# Reading a Helical Minibinder Against a Phage Tail Collar Domain

The target is a phage tail collar domain-containing protein from Alphaproteobacteria; the sequence shown may be one domain of it.

Target sequence: MCLNPQTARAQVEPFIAQIATFGFNFCPNGWAPLNGQLIPINQNQALFALLGTYYGGNGTTNFALPTAKPIFSATGFPLTQCIALFGVFPSRN

Starting binder, the first baseline: SNELEYNKRSYRLTKMAIAYLRERLAALGGKEDDEDDEDEPDEVKRTKKKIRVLKKYLKELEKKLAQ

Computed backbone of the complex, before any changes:
């Protein structure tokens, strides 16, 4: 798949709003947990354009992130679901 | 400074976000400059509102970057 590392971009930055599940118990830098919290538009303009107020918020100063249902490993430990706050702006054809 | 770099990145991303929303609005058959109409589809109204809000934040970023 990634035969030429110079054309492989996935390892460098996520797409803004990309949702990922991590095996550690925190969201890494640039990611936030999916707890339905309100976040400010003035610090998250690109994410606001993608999510709007679909999950809540007033749409003028804040908007809400999704709330993810817990996912558990086979041993019962929870997995951490996060959304990327920074990264490449996703474009569509 | 870190704040300057953050504001430059936020400005560029906000411009990209507005361009995305303008393309979406056009695809929905709406126009940014048309007066608001209660009978417009909800997605058109929501898209127009998002553009208006982001343009306000874009102006704030322009002021910060002009200093």
């Amino acid at each position: 798949m990634c035969l030429n590392p110079q054309t492989a971009r996935a390892q460098v930055e996520p797409f803004i709003a990309q949702i990922a599940t991590f095996g550690f118990n925190f969201c890494p830098n640039g990611w936030a947990p999916l707890n339905g919290q309100l976040i400010p538009i003035n610090q998250n303009q690109a994410l606001f354009a993608l999510l709007g107020t679909y999950y809540g918020g007033n749409g003028t100063t804040n908007f809400a992130l999704p709330t993810a249902k817990p996912i558990f490993s086979a041993t019962g430990f929870p997995l951490t679901q996060c959304i990327a706050l920074f990264g490449v702006f996703p474009s569509r054809n | 400074s870190n704040e300057l770099e953050y504001n430059k990145r936020s400005y560029r991303l906000t411009k990209m976000a507005i361009a995305y929303l303008r393309e979406r609005l056009a695809a929905l058959g709406g126009k940014e400059d048309d007066e608001d109409d209660e009978d417009e589809p909800d997605e058109v109204k929501r898209t127009k509102k998002k553009i208006r809000v982001l343009k306000k934040y874009l102006k704030e970023l322009e002021k910060k970057l002009a200093q």

Every structure and every verdict on binding below was computed by structure prediction; none was measured in the laboratory.

## 1. Leu54→Phe

The first mutant carried Leu54→Phe, a change in the middle of the binder's second helix. In the baseline, Leu54 packed against target residues Gln45, Phe48 and Ala49, filling a largely greasy patch with a compact, branched side chain.

Carrying Leu54→Phe, the binder was probably a much weaker one than the baseline, which stayed as it was. The model did not settle on a trustworthy placement for the mutant, so there were no new contacts to read. Phenylalanine is also hydrophobic, so the likelier problem was size: its bulky, rigid ring may not have fitted where leucine did.

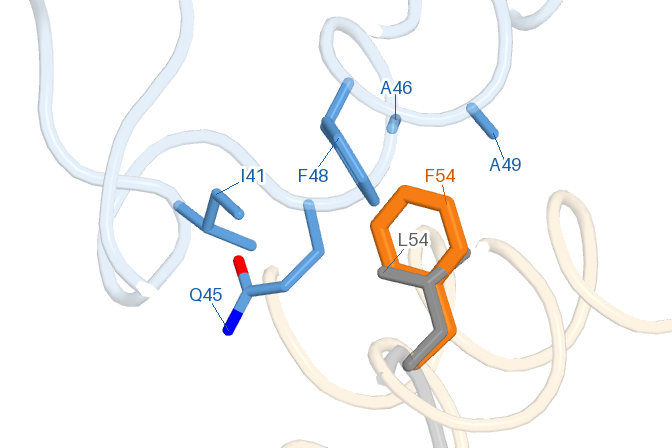
Close-up of Leu54→Phe laid onto the earlier design's pose, with the old side chain in gray, the new one in orange and target residues Ile41, Gln45, Ala46, Phe48 and Ala49 in blue. Dashes in these pictures mark polar contacts in a single prediction; the description keeps to bonds found in a majority of the models.

## 2. Ala17→Leu

Next came Ala17→Leu, in the middle of the binder's first helix. Ala17 was a small residue resting against target Phe89.

With Ala17→Leu in place, the target was predicted to be engaged far worse than by the baseline, so the change was dropped. Here too the model gave no reliable pose, and the contacts of Leu17 could not be described. Leucine is greasier than alanine but also considerably larger, and a tight fit between helix and target may have left no space for it.

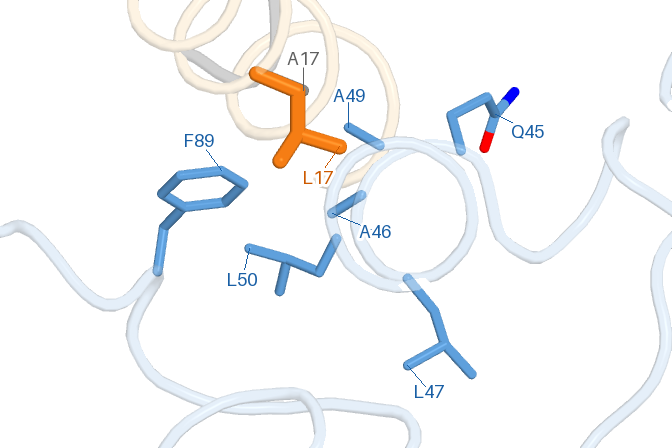
Close-up of Ala17→Leu laid onto the earlier design's pose, with target residues Gln45, Ala46, Leu47, Ala49, Leu50 and Phe89.

## 3. Leu61→Ser

The third mutant, Leu61→Ser, altered a position near the end of helix 2. Leu61 made only glancing contact with target Gln45.

If we introduced Leu61→Ser, what the model led us to expect was steady binding, about equal to the baseline's, and the baseline was kept. Ser61 had no lasting contact with the target. Elsewhere, binder Arg9 gained a hydrogen bond to the backbone of target Gly87, while binder Tyr6 lost its hydrogen bond to the backbone of Gln43 and its packing on Phe86. The small effect probably reflects how little Leu61 had contributed.

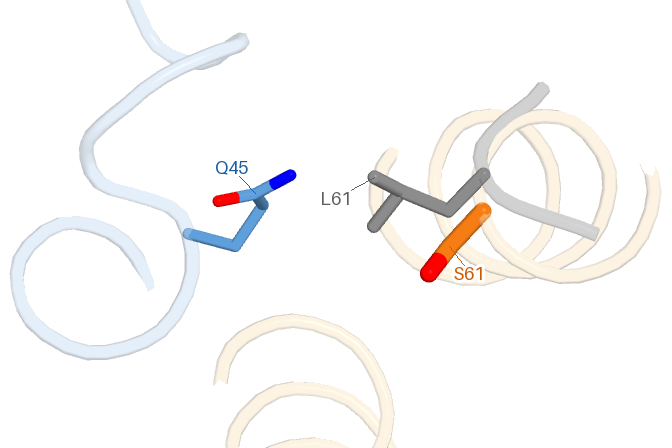
Close-up of Leu61→Ser, with target residue Gln45.

## 4. Ala17→Lys

This mutant returned to the middle of helix 1 with Ala17→Lys. The baseline still had alanine there, sitting against target Phe89.

From what the model said, Ala17→Lys likely diminished binding by a large margin, and the baseline was unchanged. No dependable pose emerged, so the fate of the lysine is unknown. Lysine is both long and positively charged. Either property could be unwelcome beside an aromatic residue in a close-packed spot, and this mutant alone cannot separate them.

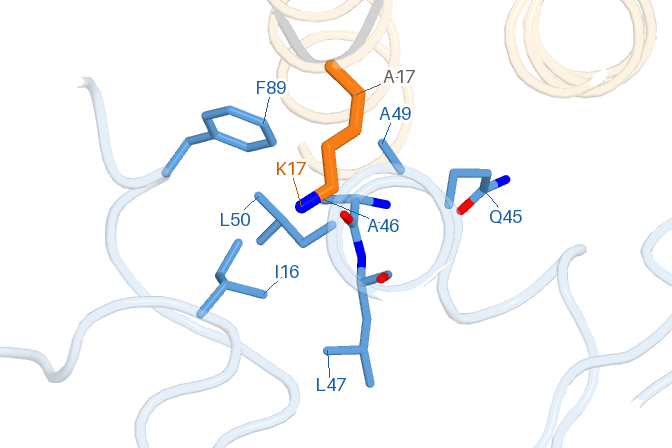
Close-up of Ala17→Lys laid onto the earlier design's pose, with target residues Ile16, Gln45, Ala46, Leu47, Ala49, Leu50 and Phe89.

## 5. Val53→Gln

Attention moved to helix 2 with Val53→Gln. Val53 packed against target Ile41, Phe48 and Thr60, a mostly hydrophobic set of neighbors.

The Val53→Gln variant was built from the baseline. Toward the target, it was predicted to be much the weaker binder, and it was not carried forward. The model offered no confident arrangement from which to read new contacts. A reasonable inference is that glutamine's polar amide was poorly suited to a place where valine had been shielded among greasy side chains.

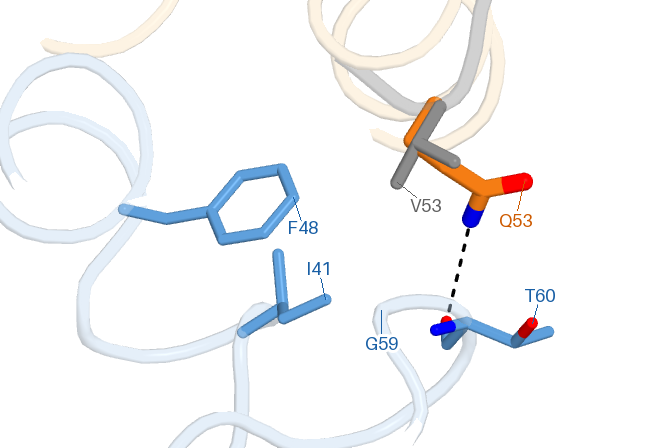
Close-up of Val53→Gln, with target residues Ile41, Phe48, Gly59 and Thr60.

## 6. Val53→Arg

The same position was then given a charge, Val53→Arg. As before, the valine being replaced sat against target Ile41, Phe48 and Thr60.

Against the baseline, the Val53→Arg variant was predicted to lose heavily on affinity, so Val53 remained. Its pose was again too uncertain to interpret. Arginine is much larger than valine and carries a positive charge, which is costly to bury beside residues such as isoleucine and phenylalanine. Size, charge or both may have been responsible.

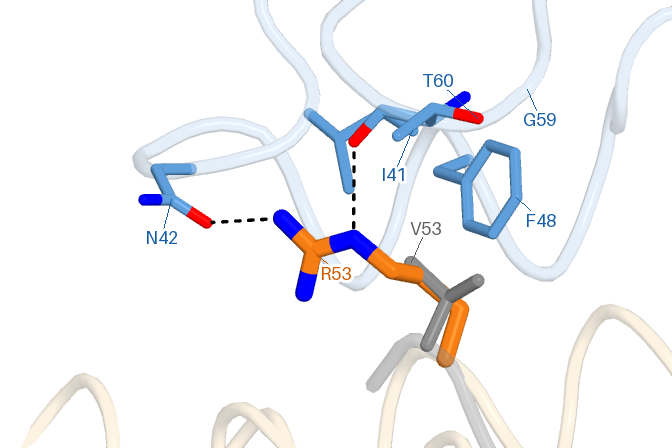
Close-up of Val53→Arg, with target residues Ile41, Asn42, Phe48, Gly59 and Thr60.

## 7. Leu54→Met

Leu54→Met tested a flexible, unbranched hydrophobic side chain in the middle of helix 2. The baseline's Leu54 touched target Gln45, Phe48 and Ala49.

Carrying Leu54→Met, the binder was probably weaker than the baseline, which was retained. Met54 kept its packing on Gln45 and Phe48 but not on Ala49, and neighboring binder Val53 lost its contact with Thr60. Methionine preserved the greasy character of the site, so its longer, differently shaped side chain may simply have filled the space less well.

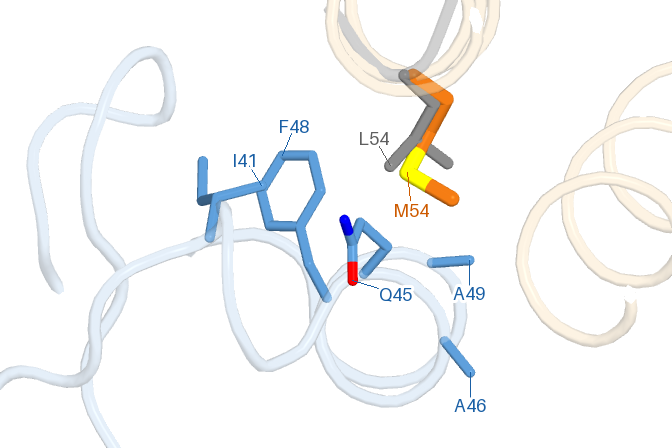
Close-up of Leu54→Met, with target residues Ile41, Gln45, Ala46, Phe48 and Ala49.

## 8. Tyr57→Ile

Tyr57→Ile lay farther along helix 2. Tyr57 packed on target Ile41 and Asn42, and its side chain formed a hydrogen bond to the backbone of Thr60.

With Tyr57→Ile in place, the target was predicted to be engaged better than by the baseline, so this mutant became the new baseline. Ile57 kept both packing contacts but gave up the hydrogen bond. Binder Thr14 gained a hydrogen bond to Gln45, while Tyr6 lost its contacts with Gln43 and Phe86, and Leu13 its packing on Ile16. A smaller, wholly nonpolar side chain may suit Ile41 well, though with so many contacts lost, the tally does not fully explain the gain.

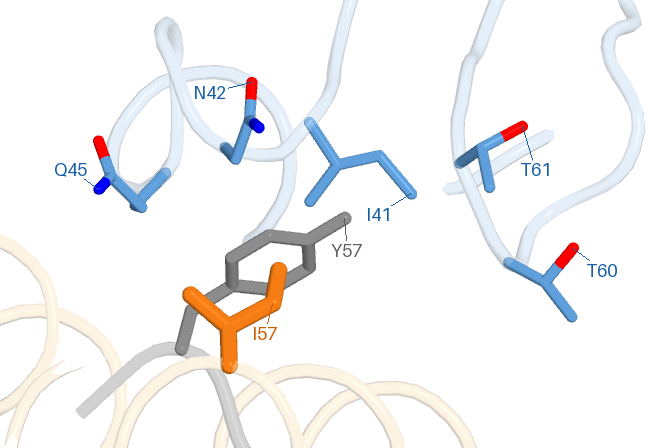
Close-up of Tyr57→Ile, with target residues Ile41, Asn42, Gln45, Thr60 and Thr61.

## 9. Ser10→Gln

With Ile57 now in the baseline, Ser10→Gln lengthened a polar side chain early in helix 1. Ser10 had only brushed target Gln45.

If we introduced Ser10→Gln, what the model led us to expect was steady binding, with little to separate it from the baseline; Ser10 stayed. Gln10 did form a hydrogen bond to Gln45. Polar groups like these can also bond to water, so the new link may have brought little net benefit.

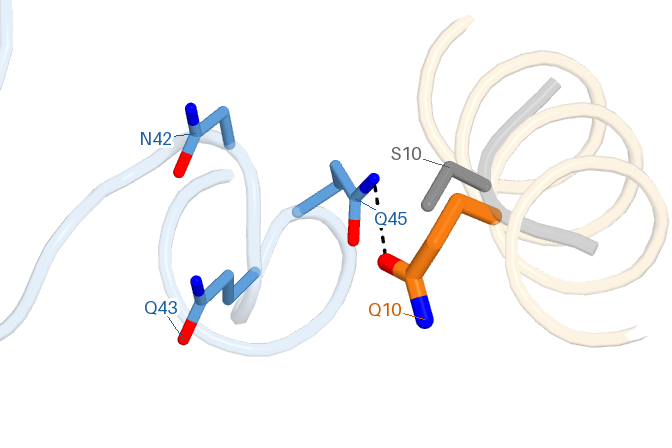
Close-up of Ser10→Gln, with target residues Asn42, Gln43 and Gln45.

## 10. Leu13→Ile

Leu13→Ile exchanged one hydrophobic side chain for another of the same atomic makeup but different branching. In the current baseline, Leu13, on helix 1, made only light contact with target Gln45.

From what the model said, Leu13→Ile likely enhanced binding. The change was carried forward, giving a baseline with both Ile13 and Ile57. Ile13 now packed on target Ala46. Since the two residues are equally greasy, the benefit probably came from shape, with isoleucine better placed to meet the small alanine.

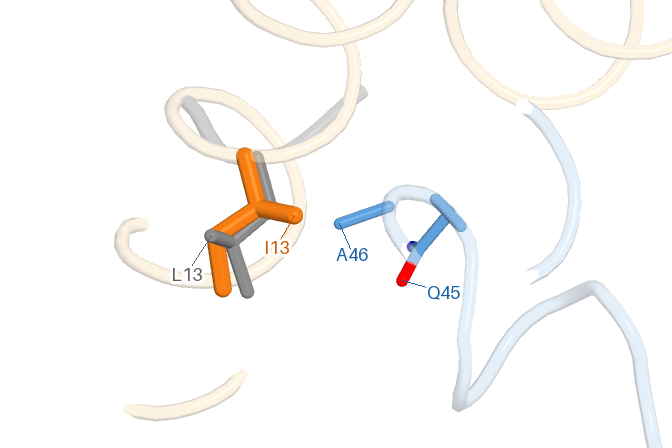
Close-up of Leu13→Ile, with target residues Gln45 and Ala46.

## 11. Tyr20→His

Tyr20→His replaced a large aromatic residue on helix 1 with a smaller, more polar one. Tyr20 packed on target Leu50 and Phe89 and made a hydrogen bond to the backbone of Pro90.

The Tyr20→His variant was built from the baseline. Toward the target, it was predicted to be the weaker binder, and Tyr20 was kept. His20 still packed on Phe89 but lost both Leu50 and the hydrogen bond. Binder Val53 picked up a contact with Thr60, which evidently did not compensate. Histidine probably offered too little greasy surface for this site.

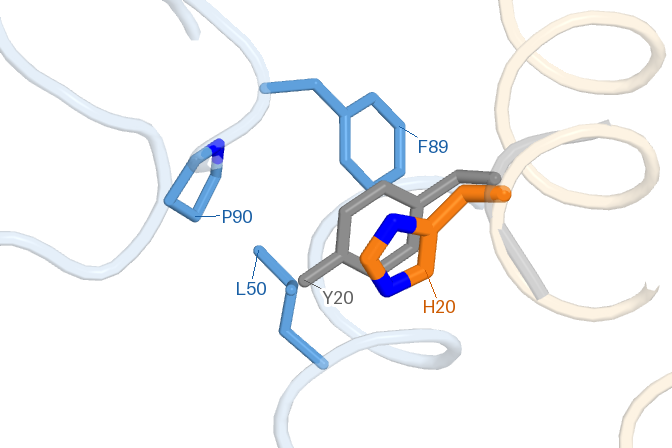
Close-up of Tyr20→His, with target residues Leu50, Phe89 and Pro90.

## 12. Ile57→Val

Ile57→Val trimmed the side chain introduced earlier on helix 2. Ile57 packed on target Ile41 and Asn42.

Against the baseline, the Ile57→Val variant was predicted to tie on affinity, so Ile57 remained. Val57 still packed on Asn42 but no longer on Ile41, and binder Lys50 lost its contact with Gly52. Valine is slightly smaller yet equally nonpolar, which may be why the modelled cost was negligible despite the thinner contacts.

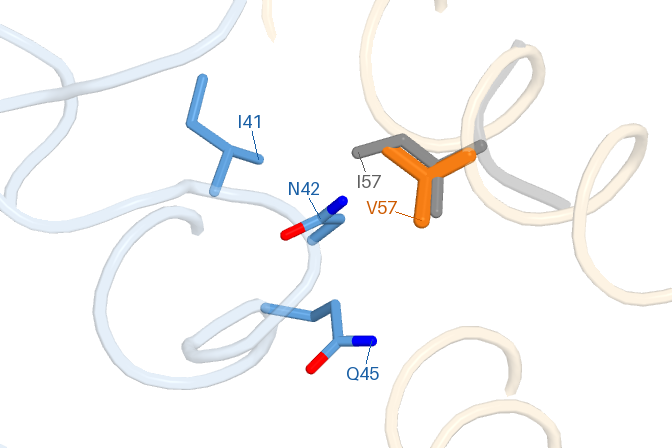
Close-up of Ile57→Val, with target residues Ile41, Asn42 and Gln45.

## 13. Leu54→Phe

Leu54→Phe was now tried on the baseline containing Ile13 and Ile57. In this setting, Leu54 packed on target Gln45 and Phe48.

Carrying Leu54→Phe, the binder was probably far weaker than the baseline, and the change was rejected. No pose was reliable enough to supply contacts. The two substitutions made since the first attempt had not created tolerance for phenylalanine, which is consistent with a site too confined for its ring.

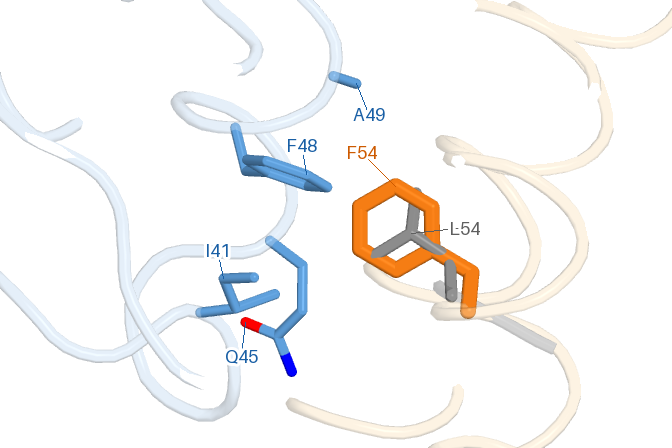
Close-up of Leu54→Phe, with target residues Ile41, Gln45, Phe48 and Ala49.

## 14. Ala17→Ser

Ala17→Ser added a single hydroxyl to the middle of helix 1. Ala17 lay lightly against target Gln45, Ala46, Ala49 and Phe89.

With Ala17→Ser in place, the target was predicted to be engaged about as well as by the baseline, which did not change. The side chain of Ser17 formed a hydrogen bond to the backbone of Ala46. Serine is nearly as small as alanine, so it could probably be accommodated, but the extra bond brought no clear predicted gain.

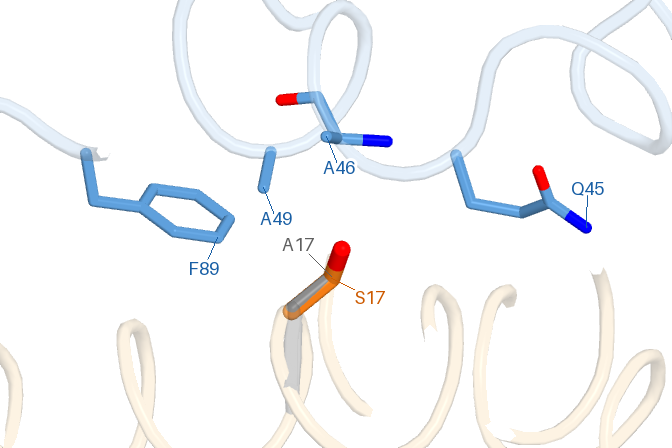
Close-up of Ala17→Ser, with target residues Gln45, Ala46, Ala49 and Phe89.

## 15. Glu60→Lys

Glu60→Lys reversed a charge toward the end of helix 2. Glu60 had no steady contact with the target.

If we introduced Glu60→Lys, what the model led us to expect was steady binding, roughly level with the baseline, and Glu60 stayed. Lys60 made no lasting contact either. With neither side chain engaging the target, even a reversal of charge apparently mattered little.

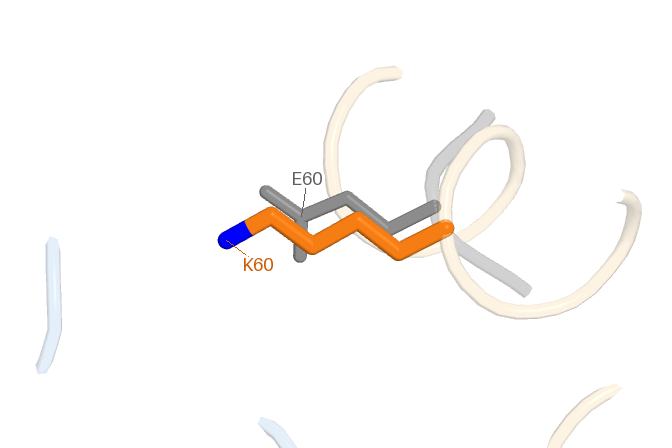
Close-up of Glu60→Lys, with no target residue close enough to be drawn.

## 16. Leu54→Met

Leu54→Met was placed on the current baseline, where Leu54 packed on target Gln45 and Phe48.

From what the model said, Leu54→Met likely diminished binding, and leucine was kept. Met54 touched Gln45, Phe48 and also Ala49, while binder Lys50 lost its contact with Gly52. The direct contacts had grown, so their number does not explain the result. As before, methionine's different shape may have made for a poorer fit.

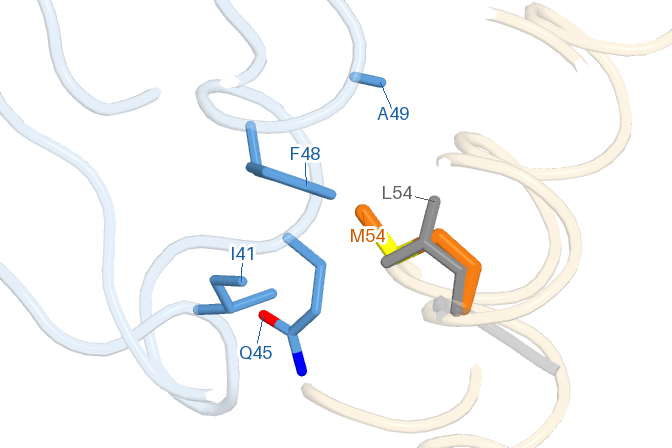
Close-up of Leu54→Met, with target residues Ile41, Gln45, Phe48 and Ala49.

## 17. Leu61→Phe

Leu61→Phe enlarged the side chain near the end of helix 2. Leu61 only grazed target Gln45.

The Leu61→Phe variant was built from the baseline. Toward the target, it was predicted to be neither appreciably stronger nor weaker, and Leu61 remained. Phe61 came lightly against Asn42 and Gln45. At this loosely engaged edge, extra aromatic bulk seemed neither to clash seriously nor to find a useful surface.

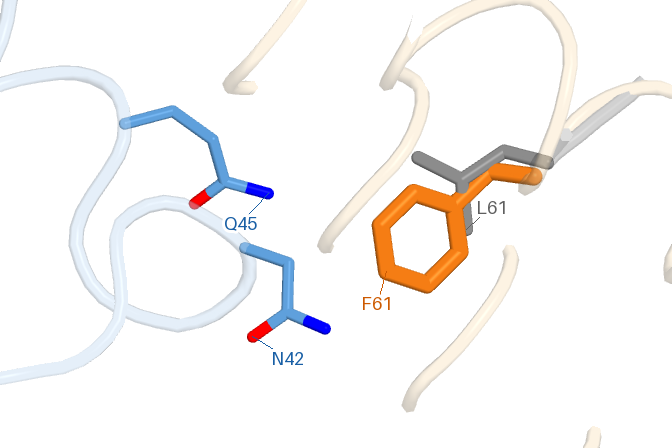
Close-up of Leu61→Phe, with target residues Asn42 and Gln45.

## 18. Ala17→Leu

Ala17→Leu was tested on the baseline with Ile13 and Ile57. Ala17 made light contact with target Gln45, Ala46, Ala49 and Phe89.

Against the baseline, the Ala17→Leu variant was predicted to lose heavily on affinity, and it was set aside. This time the contacts could be read. Leu17 packed on Gln45, Ala46 and Phe89, but binder Tyr20 lost Leu50 and its hydrogen bond to Pro90, and binder Leu21 lost Ala49. The larger side chain probably gained its own contacts at its neighbors' expense.

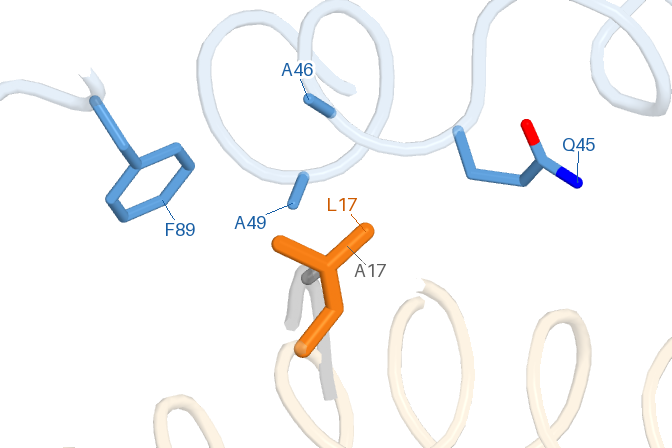
Close-up of Ala17→Leu, with target residues Gln45, Ala46, Ala49 and Phe89.

## The final design

The best design overall was the last baseline, carrying Leu13→Ile + Tyr57→Ile. It was predicted to be a far stronger binder than the starting design, with a confidently modelled interface.

Final binder: SNELEYNKRSYRITKMAIAYLRERLAALGGKEDDEDDEDEPDEVKRTKKKIRVLKKILKELEKKLAQ

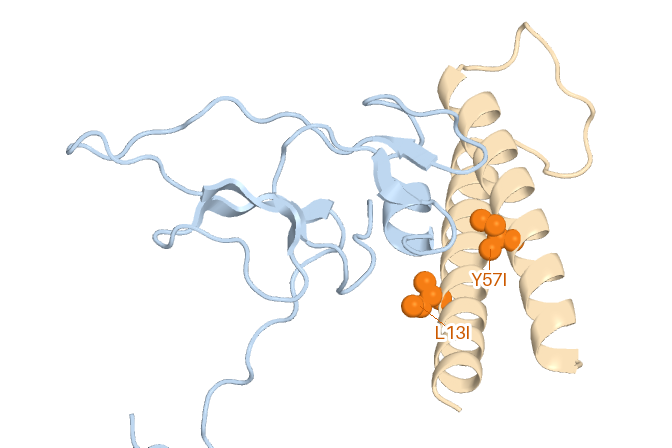
The whole final complex, with the target in pale blue, the binder in pale orange and the side chains that differ from the start as orange spheres.

## What this target wants from a binder

The predictions favor two helices that present compact, greasy side chains to the target's Gln45–Leu50 helix and the loops beside it. On helix 2, position 53 should stay small and nonpolar: valine packed on Ile41 and Phe48, while glutamine and arginine were both predicted to be severely harmful. Position 54 favors leucine specifically. Methionine was worse and phenylalanine far worse in both backgrounds, so being hydrophobic is not enough. At position 57, isoleucine was preferred to tyrosine, and valine did about as well.

On helix 1, position 17 needs a small residue. Alanine and serine were comparable, whereas leucine and lysine were both strongly disfavored. Position 20 favors tyrosine, which combines packing on Leu50 and Phe89 with a hydrogen bond to the backbone of Pro90; histidine kept only part of that. Position 13 favors isoleucine over leucine, at least once Ile57 is present.

Other contacts in the final model were never tested by substitution: Leu21 on Ala49, Lys50 on Phe48, Ala49 and Gly52, Thr14 with Gln45, and a salt bridge between binder Glu43 and target Arg92. They are sensible to preserve, but their individual worth is unknown. Binder Arg24 also packs near Arg92, where two like charges sit close together.

Positions 10, 60 and 61 appear more forgiving, since the changes tried there made little predicted difference. The main things to avoid are bulk at position 17, polar or charged groups at 53, and any assumption that a new contact means better binding. Gln10, Ser17 and Leu17 all gained contacts without a predicted improvement.